# Changing a minibinder against an Acinetobacter histidine phosphatase family protein

The target is a histidine phosphatase family protein from an unclassified Acinetobacter, possibly a single domain of it.

Target sequence: MLYLDFLRHGETSLSHTLRGKTDDALTAKGWMQMQSTLRQAEQVSQAWDVIYSSPLQRCRLFAEQWAEQKQLPLFIEPNLQEMDFGEWEAQPTERLYQLFPDELAQFWQTPLSFTPPQAESLLVFKSRVLKSVERLTQQMHTQGWTCALIISHAGVIKLLKCQALKQHDNDLLKMSAELGQLNCFVFTQGQLQFIQSEDV

Starting binder sequence: MTVLEILDEFEEFVEEYRDRFSDEFMREAEEILEEFREAFADDGDSDEFDNLDLLDDMYELFKKHGLEPLWQEFMNRVR

Predicted complex (target, then binder):
Amino acid sequence: MLYLDFLRHGETSLSHTLRGKTDDALTAKGWMQMQSTLRQAEQVSQAWDVIYSSPLQRCRLFAEQWAEQKQLPLFIEPNLQEMDFGEWEAQPTERLYQLFPDELAQFWQTPLSFTPPQAESLLVFKSRVLKSVERLTQQMHTQGWTCALIISHAGVIKLLKCQALKQHDNDLLKMSAELGQLNCFVFTQGQLQFIQSEDV
Amino acid sequence: MTVLEILDEFEEFVEEYRDRFSDEFMREAEEILEEFREAFADDGDSDEFDNLDLLDDMYELFKKHGLEPLWQEFMNRVR
């Protein structure tokens, strides 16, 4: 039984745009959101043996600082990067709906049936994220680690919620993954279960 | 733009163009406004996915009523 606690990065300089590979930075508010969440988790004796992070600076820079402060091992996981949105990268959402309303509606409602131009397909995204989870859980078993803090992105967390809650992949974008908040999973027998806050 | 900023523009737009909308459209527009204002009432942090949720609901509303030209006029206002 492994505990996988996914922290979504906080607010960034390009908030309210689609950002996958775009390497924008946390704002001061974004840093505080993430710090506040983890301090609250520590107050209830939640503790981690290892930290994994997306390589993008909105995750990685926080992960590096927190790992140094807590003297925990840190590993960078390239496959935990956000979905690449291709030509839609760094565009305000309202601008995309002005320019490509039908395409945006299709992407939002049925992301399996539409990939933005030059973007990563949902199937490719799903495959690399699940391979990363398999890899890090194997490492945790080998090292005797049972509790991981994983700093990543909304798309990754939403995908994993779909897997754990057995929802259709087309429902991915509608799953909740709030800025700077923890999303806690249990990994057992090759399966993810999502922990509701009321399950003490 | 935040969800609340988009909502404020939408409310202003539908009131300005009220004579162009049916009573059914206005009722459905009010439902969208109430839903999202309640969800973000505590000045909660909205993100790009909250924006997509709202914009999808609004676009589907205009499309359902055959009002895509007015939706384009609205989007010119919020850019």

All structures and binding effects here are predicted from modelled interfaces, not measured.

1. The first step applies D56M + K63L to the starting design, our current lead. In binder helix 3, Asp56 rests against target Trp108 and hydrogen-bonds to Gln109, while Lys63 only grazes target Asp102. Given these changes, the model expects greatly diminished binding. Met56 touches both Trp108 and Gln109 without the hydrogen bond, and Leu63 finds no lasting partner. Two new hydrophobic side chains may be poorly buried here, but the cost cannot be assigned to either alone.

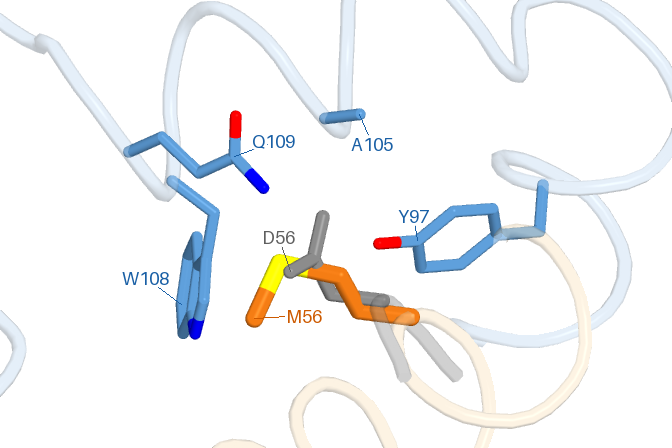
D56M beside target Tyr97, Ala105, Trp108 and Gln109, with the old side chain gray, the new one orange and target residues blue. The close-ups each come from a single predicted structure, whose polar contacts are dashed; some don't hold up in repeat predictions, and the text doesn't count them.

2. Next comes L52W + V78M. Binder Leu52, in helix 3, sits among target Thr93, Tyr97 and Trp108, and Val78, in helix 4, just reaches target Glu94. Computationally, the variant binds comparably to the current lead, which stays. Trp52 adds target Leu18, Trp88, Leu104 and Phe107 to its neighbors and hydrogen-bonds to the Leu104 backbone, while Met78 settles against Glu94. Binder Asn51 loses its hold on Thr93, which may offset these gains.

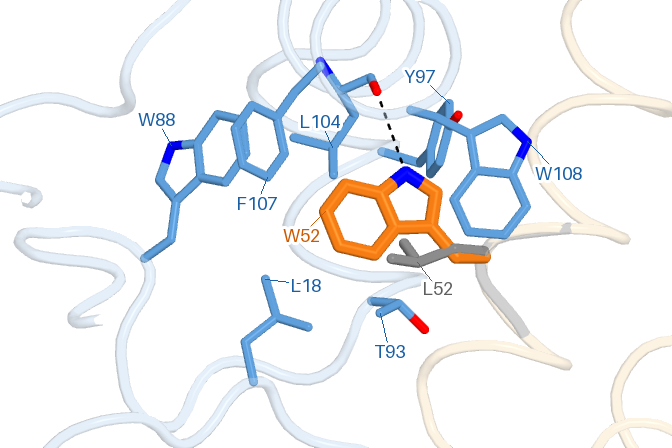
L52W among target Leu18, Trp88, Thr93, Tyr97, Leu104, Phe107 and Trp108.

3. This step tries E48V + R79K. Binder Glu48, in helix 3, forms salt bridges with target Arg8 and Arg19 and lies along the target loop of His16, Thr17 and Leu18. The binder's last residue, Arg79, leans on target Gln98. The prediction marks the pair as affinity-reducing. Val48 keeps the loop contacts but cannot pair with the arginines, and Lys79 hydrogen-bonds to Gln98 while sitting near the positive target Arg95. Lost attraction and like-charge repulsion could both contribute.

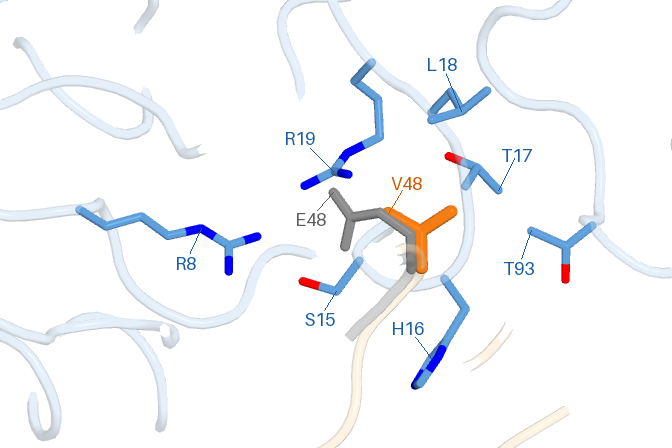
E48V with target Arg8, Thr93 and the stretch from Ser15 to Arg19.

4. The changes here are S46L + D56Q. Ser46, in a binder loop, hydrogen-bonds to target His16 through both backbone and side chain, and binder Asp56 meets target Trp108 and Gln109. In short, predicted binding is worse. Leu46 only skims target His16 and Leu179, while Gln56 hydrogen-bonds to target Tyr97 and touches Ala105 and Trp108. Losing the bonds to His16 is a plausible cause, though the two changes are not separated.

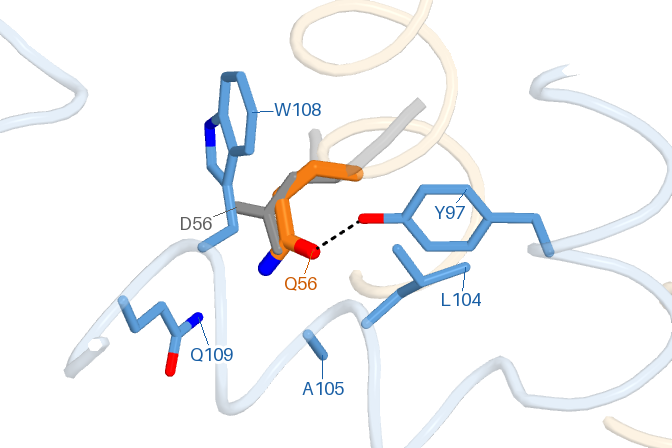
D56Q with target Tyr97, Leu104, Ala105, Trp108 and Gln109.

5. Now consider T2H + M75H. Thr2, in the binder's opening loop, touches target His16, and Met75, in helix 4, lies across target Glu94, Tyr97 and Gln98. The variant's predicted affinity falls sharply. His2 makes no stable contact, and His75 keeps Tyr97 and Gln98 but not Glu94. A polar ring may suit this spot less than a hydrophobic chain, although such modest contact changes do not explain so large a drop.

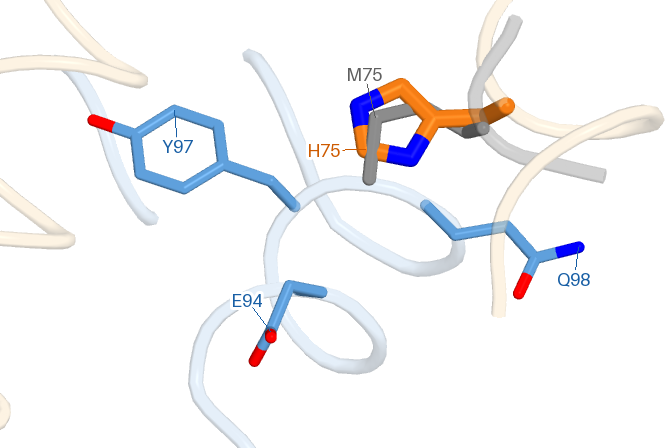
M75H against target Glu94, Tyr97 and Gln98.

6. The next pair is Y59H + Q72H. Binder Tyr59, in helix 3, fits against target Tyr97, Pro101, Asp102 and Ala105 and hydrogen-bonds to Asp102. Binder Gln72, in helix 4, brushes target Gln98 and Pro101. As for binding, the variant is modelled to hold the target more loosely. His59 hardly reaches Pro101 and Asp102, and His72 has no regular partner. The smaller ring at 59 probably cannot span the patch that tyrosine covers.

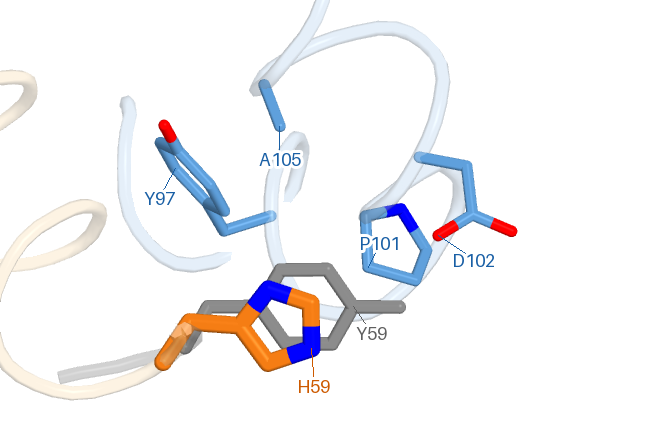
Y59H near target Tyr97, Pro101, Asp102 and Ala105.

7. D45N + D47Q turns two acids in the binder loop before helix 3 into amides. Asp45 forms a salt bridge with target Lys29, and Asp47 forms one with target Arg8 while touching Leu179. Given this pair, the model expects much weaker binding. It cannot place the variant reliably, so there are no new contacts to interpret. Amides can hydrogen-bond but carry no charge, which suggests that the loop's negative charge helps position the binder.

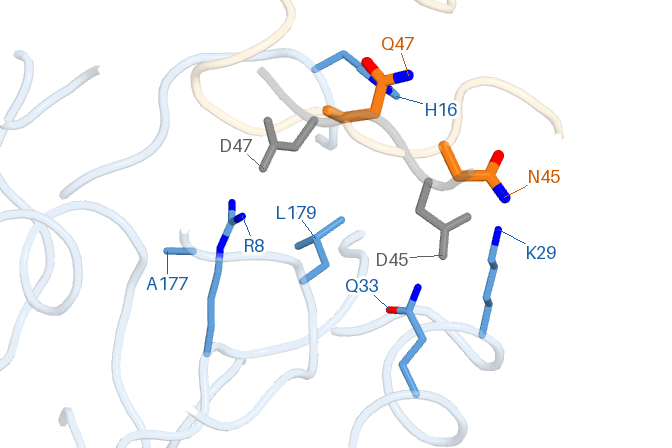
D45N + D47Q laid onto the earlier design's pose, with target Arg8, His16, Lys29, Gln33, Ala177 and Leu179.

8. S46E + Y59F removes two binder hydroxyl groups: that of Ser46, which bonds to target His16, and that of Tyr59, which bonds to target Asp102. Computationally, the variant compares unfavorably with the current lead. Phe59 keeps the ring's packing and Glu46 still touches His16, but neither retains its hydrogen bonding. Those bonds probably matter at one or both sites, since the preserved packing is not enough.

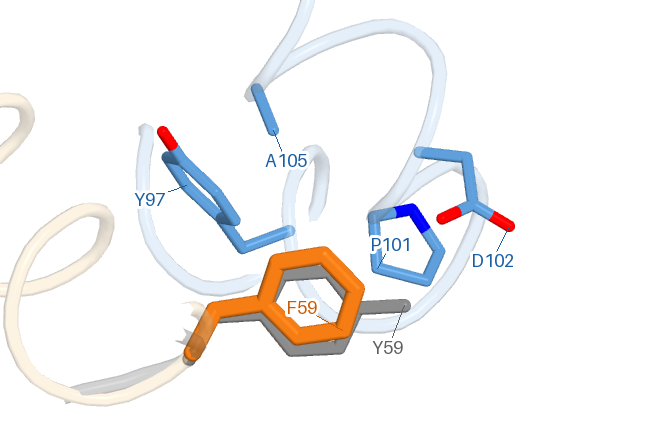
Y59F near target Tyr97, Pro101, Asp102 and Ala105.

9. This step makes E48Q + Y59R. Binder Glu48 pairs with target Arg8 and Arg19, and binder Tyr59 covers the target patch from Tyr97 to Ala105. The computed verdict is strongly affinity-reducing. Gln48 hydrogen-bonds to Arg19 but makes neither salt bridge. Arg59 gains a salt bridge to target Asp102 and a bond to the Pro101 backbone, yet leaves Tyr97 and Ala105. The new polar contacts apparently cannot repay the combined loss of charge and aromatic packing.

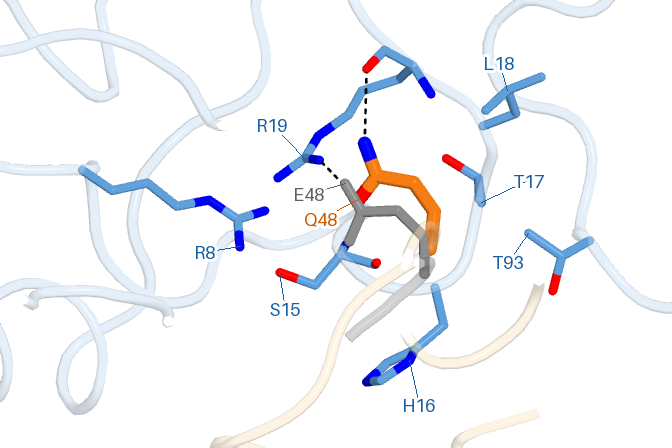
E48Q with target Arg8, Thr93 and the stretch from Ser15 to Arg19.

10. Next is D53E + R79N. Binder Asp53, in helix 3, touches target Trp108, and the terminal Arg79 touches target Gln98. The short version is better predicted binding, so this variant becomes the current lead. Glu53 keeps the same partner, whereas Asn79 hydrogen-bonds to the backbone of target Glu94 and Arg95 and nestles against both, as well as Gln98. Binder Met75 slips off Glu94. The contacts point to the short amide fitting this target helix well, though Glu53 may share the credit.

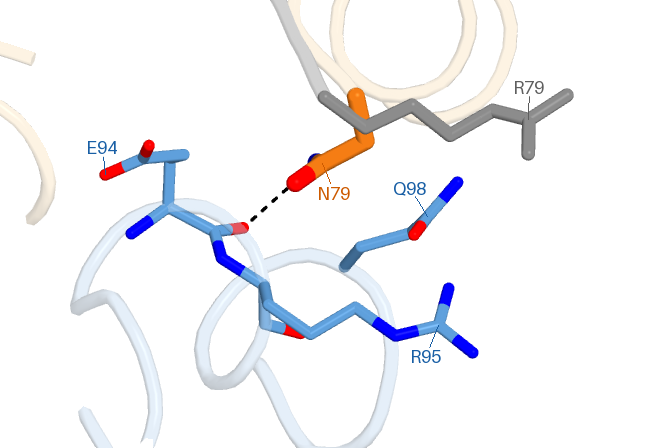
R79N beside target Glu94, Arg95 and Gln98.

11. E48D + N79D shortens the binder acid that pairs with target Arg8 and Arg19, and puts a charge on the residue bonded to the backbone of target Glu94 and Arg95. The variant's modelled affinity decreases greatly. Asp48 holds Arg19 but not Arg8, and Asp79 retains only a contact with target Gln98. Aspartate is probably too short at 48 to bridge both arginines, and at 79 its side chain lacks asparagine's hydrogen-bond donor.

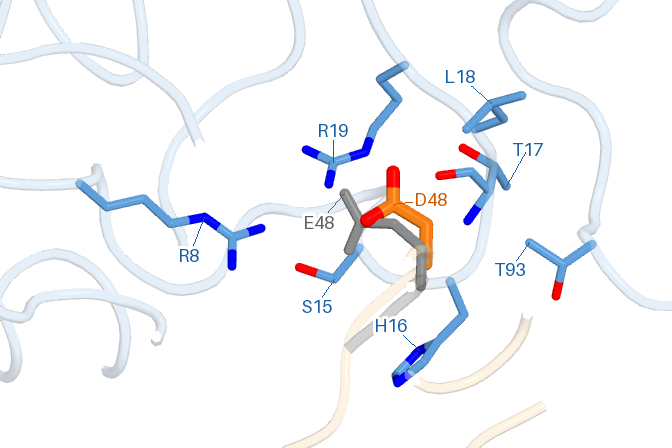
E48D with target Arg8, Thr93 and the stretch from Ser15 to Arg19.

12. D56H + E60M replaces two acids in binder helix 3. Asp56 touches target Trp108 and hydrogen-bonds to Gln109, while Glu60 lightly meets target Ala105 and Gln109. With this pair, the binder is predicted to hold the target more tightly, and it becomes the current lead. His56 lies against Ala105, Trp108 and Gln109, Met60 only grazes Ala105, and binder Trp71 gains a bond to the backbone of target Tyr97. The histidine ring may fit this surface well, though its effect is not isolated. It also lacks the Gln109 hydrogen bond, so losing that bond is unlikely to be the whole explanation for steps 1 and 4.

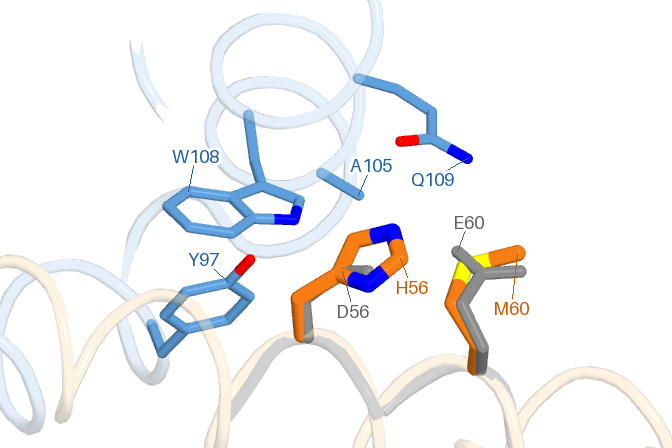
D56H + E60M with target Tyr97, Ala105, Trp108 and Gln109.

13. Now take M60Q + N79K. Binder Met60 has marginal contact with target Ala105, and binder Asn79 bonds to the backbone of target Glu94 and Arg95. Given these changes, the model expects diminished binding. Gln60 remains peripheral, while Lys79 loses the backbone bonds and scarcely meets target Glu94 and Gln98. Binder Trp71 also loses its bond to target Tyr97. The likelier cause is at 79, where a long lysine seems unable to copy asparagine's close fit.

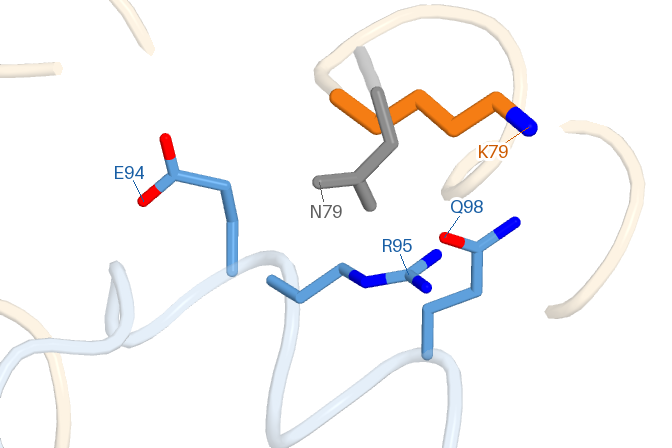
N79K beside target Glu94, Arg95 and Gln98.

14. The changes here are D47Q + Y59I. Binder Asp47 pairs with target Arg8 and touches Leu179, and binder Tyr59 contacts target Tyr97, Pro101 and Asp102. Computationally, the variant binds far less favorably than the current lead. Gln47 trades its salt bridge for a hydrogen bond to target Ser15, and the bridge from binder Asp45 to target Lys29 goes too. Ile59 keeps only Pro101. Weakening two separate parts of the interface at once probably accounts for the size of the loss.

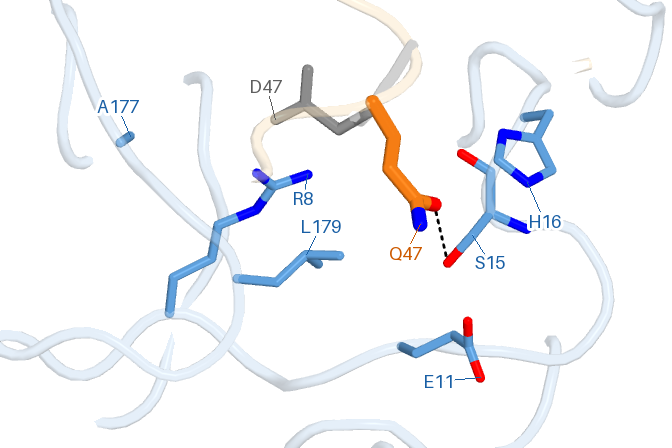
D47Q with target Arg8, Glu11, Ser15, His16, Ala177 and Leu179.

15. W71Y + M75I alters binder helix 4. Trp71 rests on target Tyr97 and bonds to its backbone, and Met75 touches target Tyr97 and Gln98. The prediction marks the pair as roughly affinity-neutral, and the current lead stays. Tyr71 keeps the backbone bond while shifting its packing to target Pro101, and Ile75 keeps both partners. Each replacement appears to do much the same job as the original.

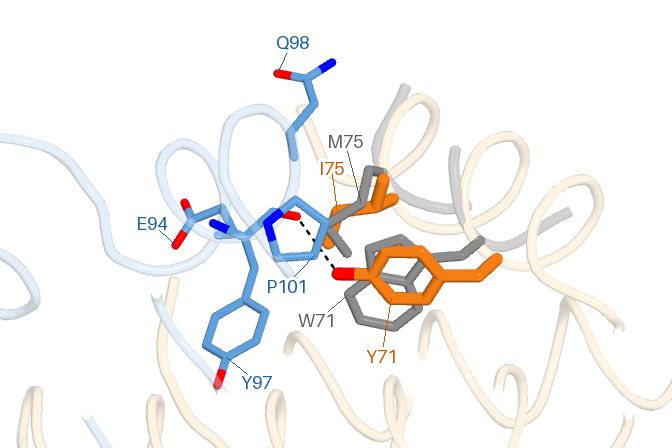
W71Y + M75I with target Glu94, Tyr97, Gln98 and Pro101.

16. Next comes E48I + E53Q. Binder Glu48 bridges target Arg8 and Arg19, and binder Glu53 leans on target Trp108. In brief, binding is expected to be worse. Ile48 touches target His16, Thr17, Leu18 and Thr93 but makes no salt bridges, and binder Asn51 parts from Thr93. Gln53 adds a hydrogen bond to Trp108. As with valine at 48, hydrophobic contact seems a poor substitute for charge pairing.

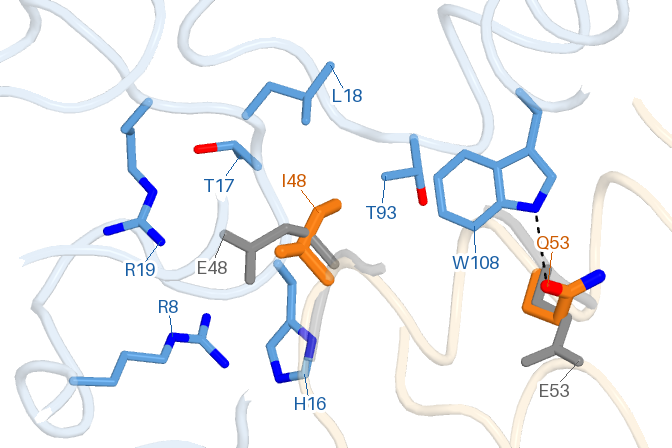
E48I + E53Q with target Arg8, His16 to Arg19, Thr93 and Trp108.

17. This step tries T2S + M75I. Binder Thr2 touches target His16, and binder Met75 lies on target Tyr97 and Gln98. The variant's predicted affinity is about maintained, and the changes are not carried forward. Ser2 only skims His16, while Ile75 keeps both partners and adds target Glu94. Binder Trp71 and Gln72 lose their bonds to the target backbone, so small gains and losses may cancel.

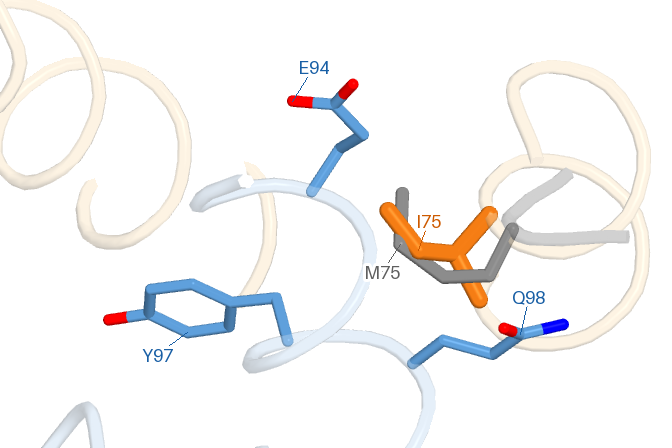
M75I against target Glu94, Tyr97 and Gln98.

The best design overall is the lead from step 12, carrying D53E + D56H + E60M + R79N. It is predicted to bind far better than the starting design, and its interface is modelled with confidence.

Final binder sequence: MTVLEILDEFEEFVEEYRDRFSDEFMREAEEILEEFREAFADDGDSDEFDNLELLHDMYMLFKKHGLEPLWQEFMNRVN

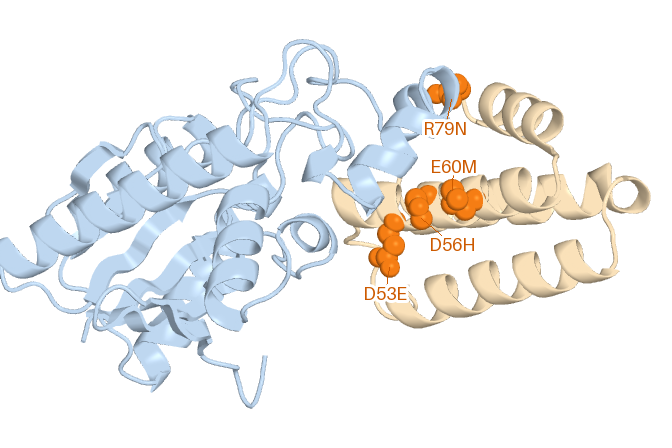
The whole final complex, with the target pale blue, the binder pale orange and the side chains that differ from the start as orange spheres.

The predictions favor a binder that meets the target's basic patch with acids: Asp45 for target Lys29, Asp47 for target Arg8, and Glu48 for both Arg8 and Arg19. Length appears to count along with charge, because every variant replacing Glu48 fares worse, even the one with aspartate. Changes always come in pairs, however, so conclusions about single positions remain inferences.

Along the target's helical surface from Thr93 to Gln109, the predictions favor tyrosine at binder position 59, where it offers both a ring and a hydroxyl. They also favor His56 together with Met60, and Asn79 together with Glu53, with the histidine's packing and the asparagine's backbone bonds making the clearest new contacts. There seems to be more freedom at binder positions 52 (leucine or tryptophan), 71 (tryptophan or tyrosine) and 75 (methionine or isoleucine). Binder Phe49 sits against target Ala154, Lys158 and Leu173, but no step tests it.

The modelled results argue against neutralizing the binder's acids at 45, 47 and 48, or replacing Tyr59. They also count against the variants with leucine or glutamate at 46, methionine or glutamine at 56, histidine at 75, or a charged residue in place of Asn79.